# Mutations at the interface of a nanobody with a NIPSNAP domain

The target was a NIPSNAP domain-containing protein from Pseudomonadota, and the sequence used may be just one domain of it.

Target sequence: MIVEMRTYSLTPGSVSKWLRLYEEKGFPVHKEILGNLIGYFHTEIGDVNEVIHMWGYESFEDRQQRRAQLAKHADWQAFLADALPILQTQQIKILSCATFSPIR

The site lay across helices and strands, combining a hydrophobic patch with nearby arginines. The binder was a 124-residue nanobody, numbered sequentially along its chain rather than by an antibody convention.

Starting nanobody sequence: QVQLVESVGGLVQPGDSLRLSCAASGPTFSLSSFAWFRQVPGKEREFVSHINHKGKTFYADSVEGRFTISRDSAKRTVYLQMNTLAPEDTAAYYCAAVDPMALSYVSAWDVISWGQGTLVTVSS

Predicted starting complex, target first:
Amino acid sequence: MIVEMRTYSLTPGSVSKWLRLYEEKGFPVHKEILGNLIGYFHTEIGDVNEVIHMWGYESFEDRQQRRAQLAKHADWQAFLADALPILQTQQIKILSCATFSPIR
Amino acid sequence: QVQLVESVGGLVQPGDSLRLSCAASGPTFSLSSFAWFRQVPGKEREFVSHINHKGKTFYADSVEGRFTISRDSAKRTVYLQMNTLAPEDTAAYYCAAVDPMALSYVSAWDVISWGQGTLVTVSS
């Protein structure tokens, strides 16, 4: 399993708005298509205008196929219309699991 | 699904200009981000240019100042204006739809859909 960690910096003061918008409009289709949410977090101390989420995939090809399906889904596009104005930066890391990790 | 169709490329001389176009079909052109990549045989596809959904543009160092990416929402078309072409610009050029959350430089990992590619040859 590979893990994609996505880190979003948001417009200052927008984390609660982002989480409500995501839960209502984004999460259902996101979870349905990607399938394996490991965790979805926001920063409590540090860069407080930030959300971090991690997804597991079988392979790089599995990731590419699922993300292509997500991108064309009408519900996801509707979410993006409301979400993109709030997004300031995105960082992506693709991770391999250590053998001792409880998630592997 | 976003489908991408590049214009026919061509054979040109050094110093010439050529404009590629890419017709994009599918929902929500205005929310989309687009990029151009190129590939020399035997090498990986390399980033050329990106226009994000906010209209901001990004270029590889090797083409900055010579190439210009643009888009026309009414025609649902993305363009790459290539000026001062040199033999090292010879490649297959691919239009790509990219993840609109990728706001700056992009890699192949950000690509959602590829065009079929079109060959540009700059004679030496």

Most starting contacts came from the binder's CDR3 loop, with smaller contributions from CDR1, CDR2 and the framework. All structures and binding outcomes described here were predicted, not measured. Every mutation was in the binder, and each variant was built on and compared with the best design so far.

## 1. L31->I and D99->Y

L31 in CDR1 rested against target A81, and D99 in CDR3 formed salt bridges with target R6 and R67. In this variant, the predicted bond with the target was far weaker than in the starting design, which was retained. No reliable binding arrangement emerged. Tyrosine is bulky and cannot neutralize the arginines, making it the likelier cause, although the branched isoleucine may have contributed.

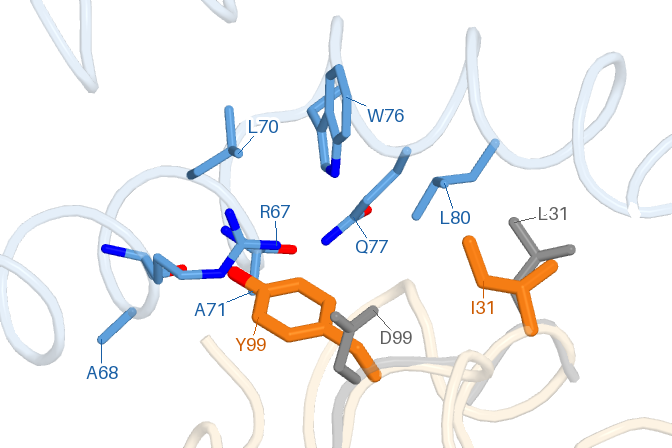
D99->Y and L31->I laid onto the earlier pose near target R67, Q77 and L80, with old side chains gray, new ones orange and target residues blue. In every panel, a dashed line is a polar contact in that particular model; the text follows the consensus of the predictions, so the two can differ.

## 2. A108->T and W109->I

In CDR3, A108 grazed target Q64, while W109 lay against target F60 and Q64 and made a backbone hydrogen bond to target R63. The predicted consequence was strengthened binding, and both mutations were carried forward. T108 remained peripheral. I109 kept the hydrogen bond but traded the tryptophan's other contacts for target I92. A compact aliphatic group may suit this spot better than a broad ring, though neither mutation was tested alone.

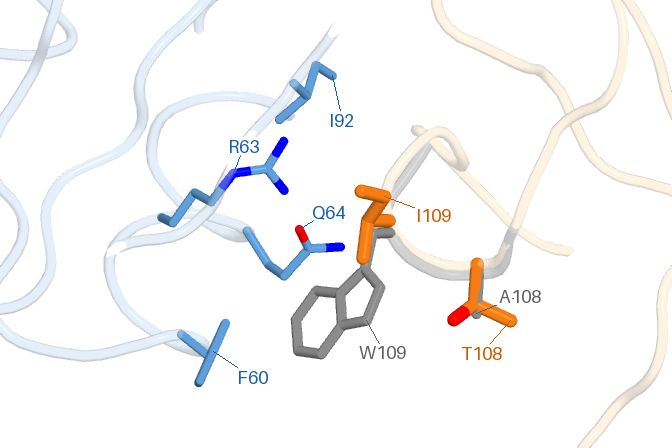
W109->I and A108->T with target F60, R63, Q64 and I92.

## 3. M101->F and S104->T

M101 in CDR3 sat among target Y8, W18, L80 and L87, whereas S104 had no lasting contact. Placed in the best design so far, these mutations left predicted binding about where it was and were not adopted. F101 additionally reached target L84 and Q90, and T104 stayed clear. Binder P27 met target Q77, and binder I112 gained a backbone hydrogen bond to target Q64. Methionine may already have filled the hydrophobic pocket adequately.

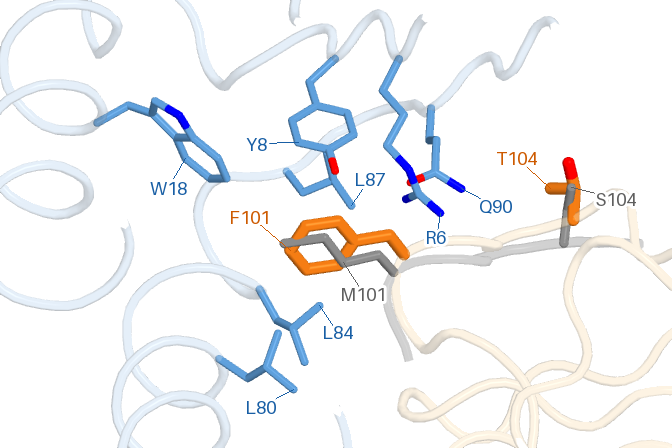
M101->F and S104->T with target Y8, W18, L80, L84, L87 and Q90.

## 4. L31->F and M101->F

L31 touched target A81, and M101 occupied the pocket formed by target Y8, W18, L80 and L87. The variant's modelled grip neither tightened nor loosened appreciably, so it was set aside. F31 spread across target L80, A81 and L84, F101 added target L84, and binder T28 met target Q77. The extra contacts brought no evident benefit, perhaps because both rings drew on the same leucines.

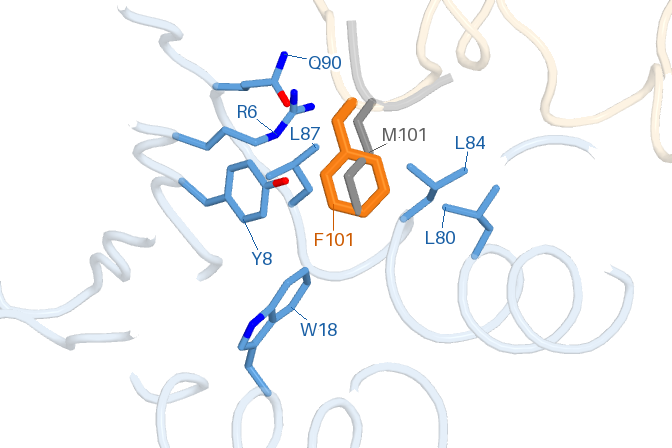
M101->F with target Y8, W18, L80, L84 and L87.

## 5. L31->F and S32->N

In CDR1, L31 contacted target A81, while S32 did not engage the target consistently. The pair was expected to strengthen the complex, and this variant became the best design so far. F31 covered target Q77, L80, A81 and L84, a largely nonpolar helical surface suited to a flat ring. N32 made no steady contact. Because F31 had brought no gain alongside F101, its benefit may depend on its neighbors, or N32 may have helped by shaping the loop.

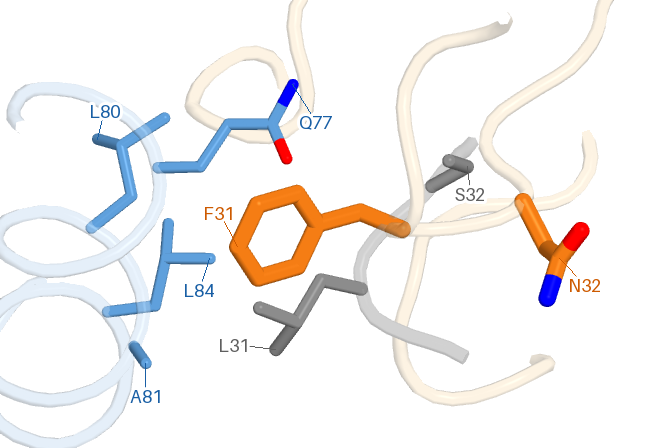
L31->F and S32->N with target Q77, L80, A81 and L84.

## 6. M101->F and A102->I

M101 now contacted target Y8, W18, L80, L84 and L87, and the adjacent A102 brushed target Q90. The computed bond with the target was weaker than in the best design so far, and the variant was dropped. F101 kept the pocket contacts. I102 reached target I92, but binder I109 lost that residue and binder L103 lost target Q88. New hydrogen bonds, from binder K54 to the target L87 backbone and from the binder I112 backbone to target Q64, did not compensate. Since F101 had been tolerated before, crowding by I102 was the more plausible cause.

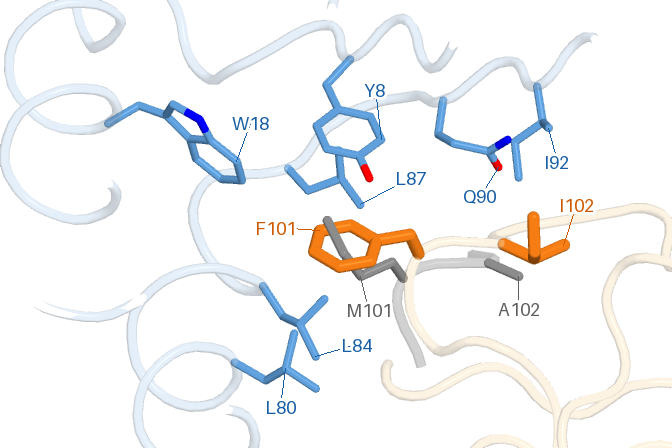
M101->F and A102->I with target Y8, W18, L87, Q90 and I92.

## 7. T28->N and M101->F

T28 in CDR1 lay at the fringe of target Q77, and M101 filled its hydrophobic pocket. The predicted consequence was essentially preserved binding, and neither mutation was kept. N28 formed a backbone hydrogen bond to target Q77, while F101 reproduced the methionine's contacts. A hydrogen bond at the rim may add little because water can satisfy the same groups.

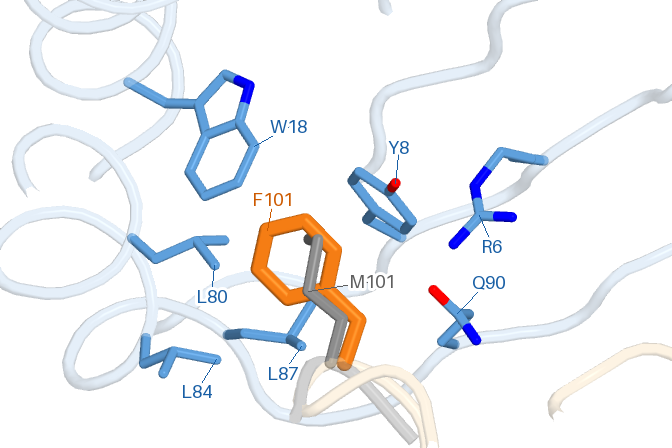
M101->F with target R6, Y8, W18, L80, L84 and L87.

## 8. K54->R and M101->F

K54 in CDR2 had no persistent target contact, whereas M101 was nestled among target Y8, W18, L80, L84 and L87. Together, the mutations left predicted binding roughly unchanged, and the best design so far stood. R54 hydrogen-bonded to the backbone of target L84 and L87, and binder I112 made a backbone hydrogen bond to target Q64. F101 again matched methionine. The contacts did not explain the lack of gain.

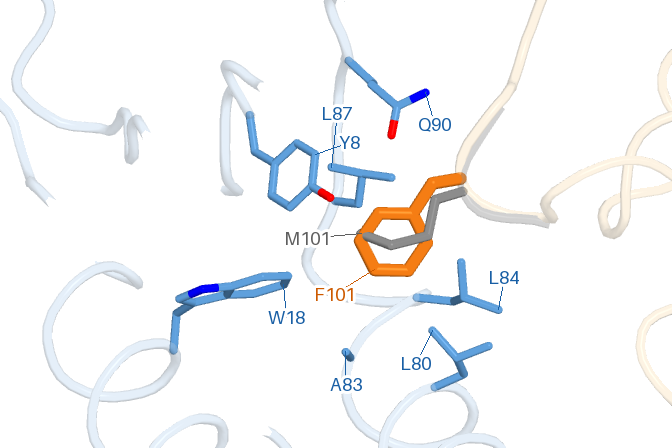
M101->F with target Y8, W18, L80, L84 and L87.

## 9. K54->R and I112->N

K54 made no stable contact, and I112 in CDR3 leaned on target A68 and A71. The variant's predicted grip tightened, and both mutations were carried forward. R54 again bonded to the backbone of target L84 and L87, while N112 retained only target A71. Arginine's guanidinium group is well suited to bridging backbone carbonyls, and asparagine may suit an interface edge better than isoleucine. R54 had given no gain with F101, so the credit could not be assigned to it alone.

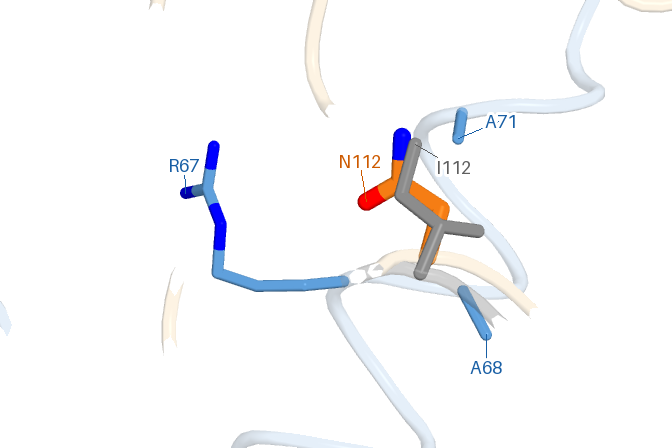
I112->N with target R67, A68 and A71.

## 10. R54->Y and N112->Q

R54 bridged the backbone of target L84 and L87, and N112 touched target A71. These mutations were expected to weaken the complex and were not retained. Y54 bonded to target L84 only, Q112 kept target A71, and binder M101 lost target L84. A hydroxyl probably could not replace the arginine's forked hydrogen bonding, although the longer glutamine may also have mattered.

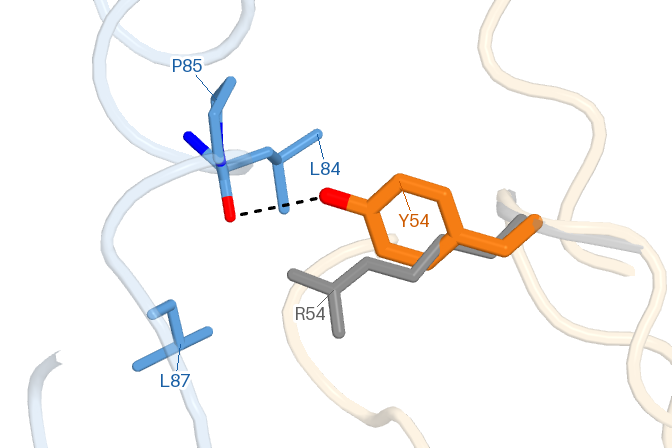
R54->Y with target L84, P85 and L87.

## 11. D99->S and L103->H

D99 paired with target R6 and R67, and L103 in CDR3 lay against target L87 and Q88. The predicted bond with the target was much weaker than in the best design so far, and the variant was discarded. It could not be placed dependably on the target. Serine removed the negative charge and histidine put a polar ring at a hydrophobic contact, so either could have been responsible.

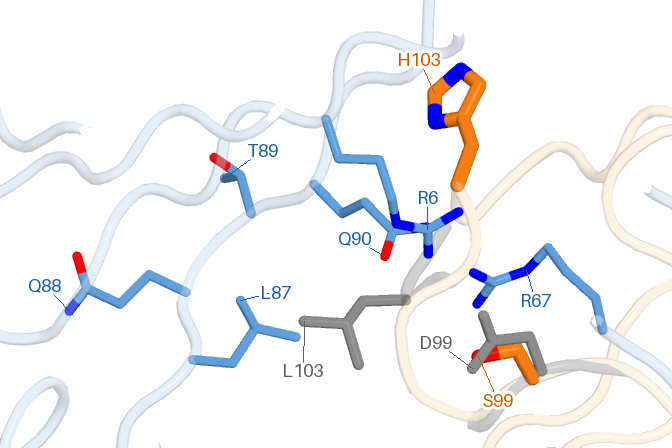
L103->H and D99->S laid onto the earlier pose near target R6, R67, L87 and Q88.

## 12. R54->K and L103->A

R54 hydrogen-bonded to the backbone of target L84 and L87, while L103 covered target L87 and Q88. The computed consequence was severely weakened binding, so neither mutation was kept. The model gave no trustworthy complex. Earlier designs had bound in the predictions with K54, which pointed to the loss of leucine's nonpolar bulk as the main cause.

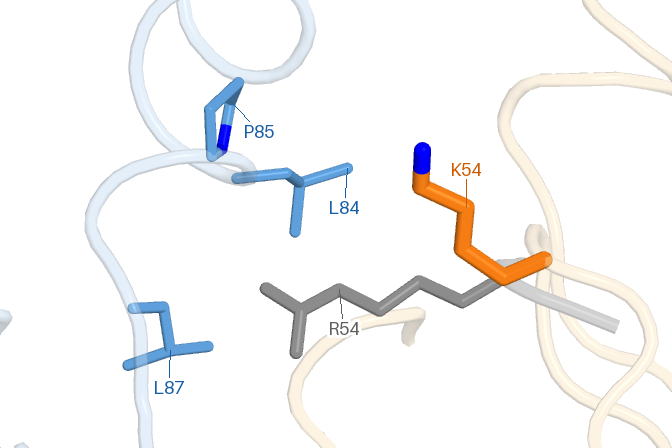
R54->K laid onto the earlier pose near target L84, P85 and L87.

## 13. S30->G and A102->L

S30 in CDR1 only skimmed target Q77, as A102 did target Q90. Placed in the best design so far, the pair shifted predicted binding very unfavorably and was rejected. No well-defined interface remained. Together with the I102 result, this suggested little room at binder position 102, though glycine could also have made CDR1 too flexible.

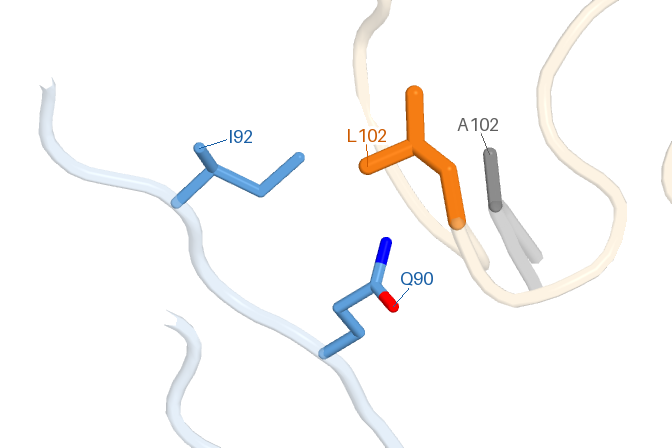
A102->L with target Q90 and I92.

## 14. D99->W and L103->V

D99 made the salt bridges to target R6 and R67, and L103 contacted target L87 and Q88. The variant's modelled grip loosened drastically, and it was not pursued. Its position on the target was uncertain. Tryptophan put a large neutral ring where a small anion had been, and valine, though hydrophobic, may have been too short to replace leucine.

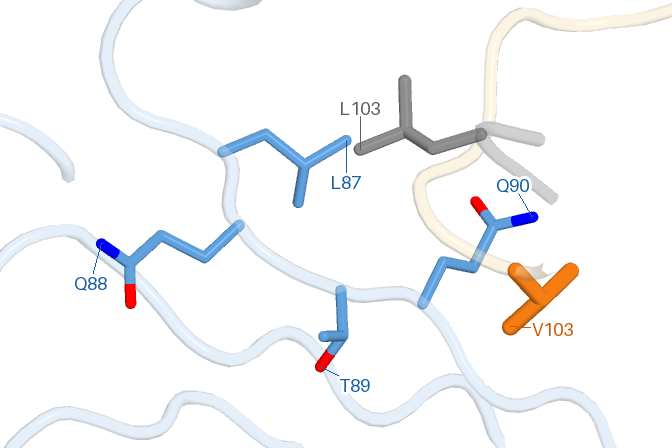
L103->V laid onto the earlier pose near target L87, Q88, T89 and Q90.

## 15. L103->D and T108->P

L103 rested on target L87 and Q88, while T108 made only glancing contact with target Q64. The mutations were expected to weaken the complex greatly and were left behind. No credible binding mode was found. Burying aspartate against a leucine would be costly, and proline may have distorted CDR3 just before I109.

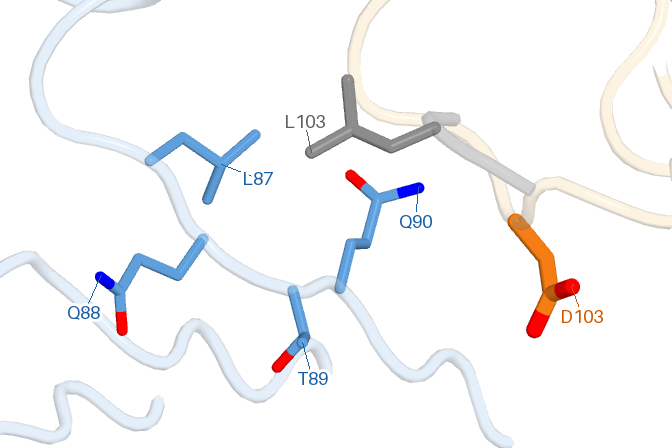
L103->D laid onto the earlier pose near target L87, Q88, T89 and Q90.

## 16. S30->T and D99->A

S30 lightly touched target Q77, and D99 engaged target R6 and R67. In this variant, the predicted bond was far weaker than in the best design so far, which stayed in place. The binder had no reliable placement. Since S30->T was a conservative change at the periphery, loss of the salt bridges was the likely cause. Alanine adds no bulk, so crowding was an unlikely explanation at position 99.

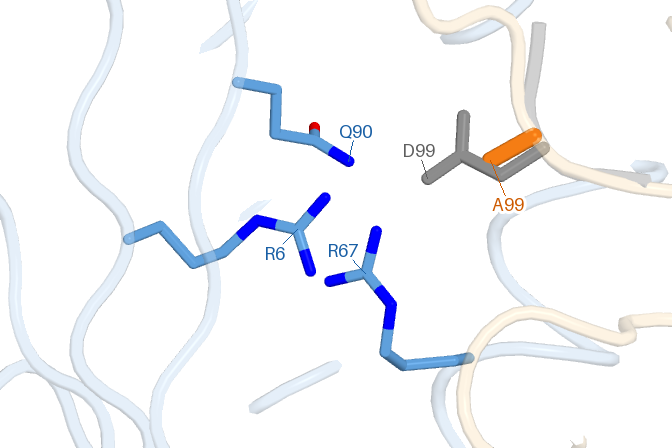
D99->A laid onto the earlier pose near target R6, R67 and Q90.

## 17. D99->E and M101->R

D99 bridged target R6 and R67, and M101 lay among target Y8, W18, L80, L84 and L87. The predicted consequence was greatly weakened binding, and the variant was dropped. No convincing complex formed. Arginine probably forced a charge into the hydrophobic pocket, close to the target's own arginines. Glutamate kept the negative charge, but this pairing could not show whether its extra length was tolerable.

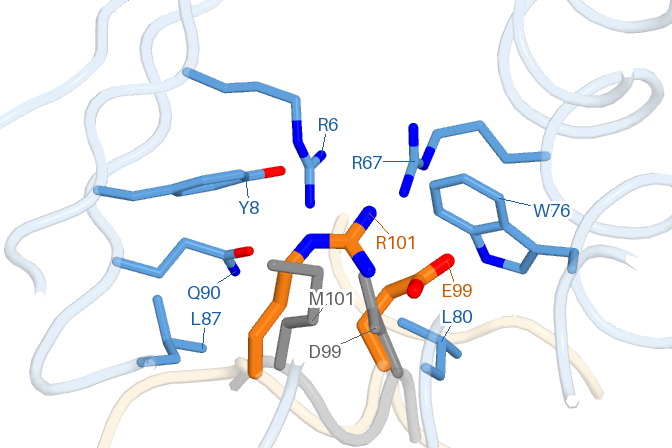
M101->R and D99->E laid onto the earlier pose near target R6, Y8, R67, L80 and L87.

## 18. F31->Y and L103->G

F31 covered target Q77, L80, A81 and L84, and L103 met target L87 and Q88. These mutations shifted computed binding sharply for the worse and were not adopted. The resulting interface was too uncertain to interpret. Glycine removed the leucine side chain entirely, while tyrosine may have pressed a hydroxyl against a mostly nonpolar surface.

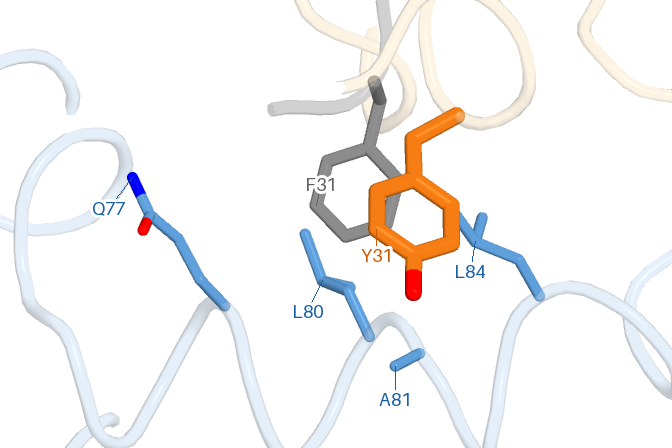
F31->Y with target Q77, L80, A81 and L84.

## 19. F31->Y and I109->S

F31 lay along the target helix from Q77 to L84. I109 by now contacted target F60 as well as I92, and kept its backbone hydrogen bond to target R63. The variant's predicted grip loosened greatly, and it was not kept. No dependable arrangement was obtained. Serine could in principle preserve the backbone bond, but hardly the hydrophobic contacts. Both Y31 variants also removed an aliphatic side chain, so tyrosine's own effect remained unresolved.

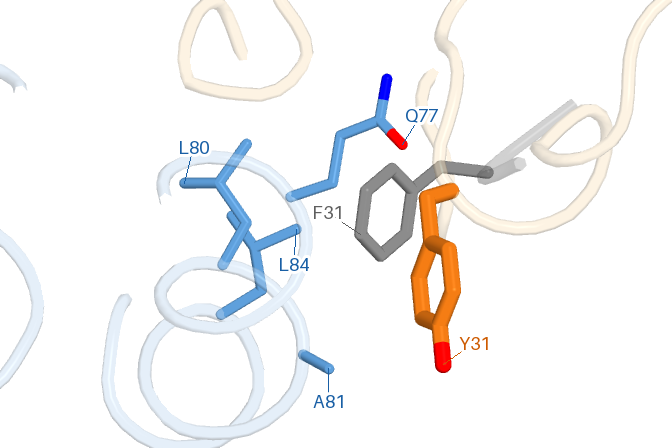
F31->Y with target Q77, L80, A81 and L84.

## The final design and what the target favors

The best design overall was variant 9, carrying L31->F, S32->N, K54->R, A108->T, W109->I and I112->N. Its predicted binding was far better than that of the starting design, and its interface was modelled with confidence.

Final nanobody sequence: QVQLVESVGGLVQPGDSLRLSCAASGPTFSFNSFAWFRQVPGKEREFVSHINHRGKTFYADSVEGRFTISRDSAKRTVYLQMNTLAPEDTAAYYCAAVDPMALSYVSTIDVNSWGQGTLVTVSS

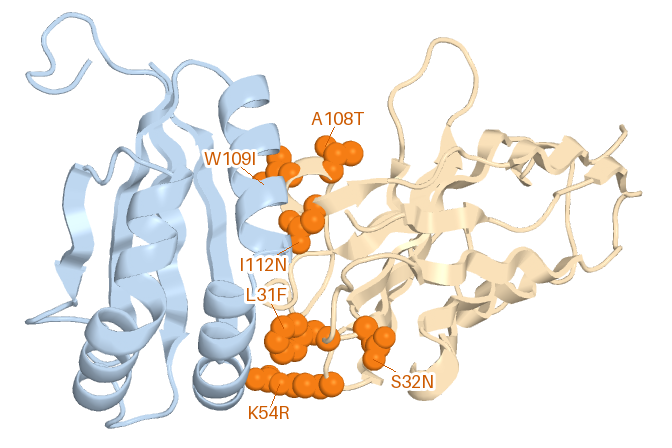
The whole final complex, with the target pale blue, the binder pale orange and side chains that differ from the start as orange spheres.

The predictions favored a CDR3 with aspartate at binder position 99, paired with target R6 and R67, and a large hydrophobic residue at 101 in the pocket of target Y8, W18, L80, L84 and L87. Methionine sufficed there, and phenylalanine offered no apparent advantage. They also favored alanine at binder position 102, leucine at 103 against target L87 and Q88, and isoleucine at 109 against target F60 and I92.

Around this core, the favored binder had F31 on the target's Q77 to L84 helix, R54 bonding to the backbone of target L84 and L87, and polar N112 beside target A71. Binder H53 and P100 also touched target L84 but were never varied.

Because mutations came in pairs, the individual preferences remain inferences. The predictions argued against removing the charge at binder position 99, adding one at 101, enlarging 102, or making 103 or 109 small or polar. Extra contacts alone did not reliably improve predicted binding.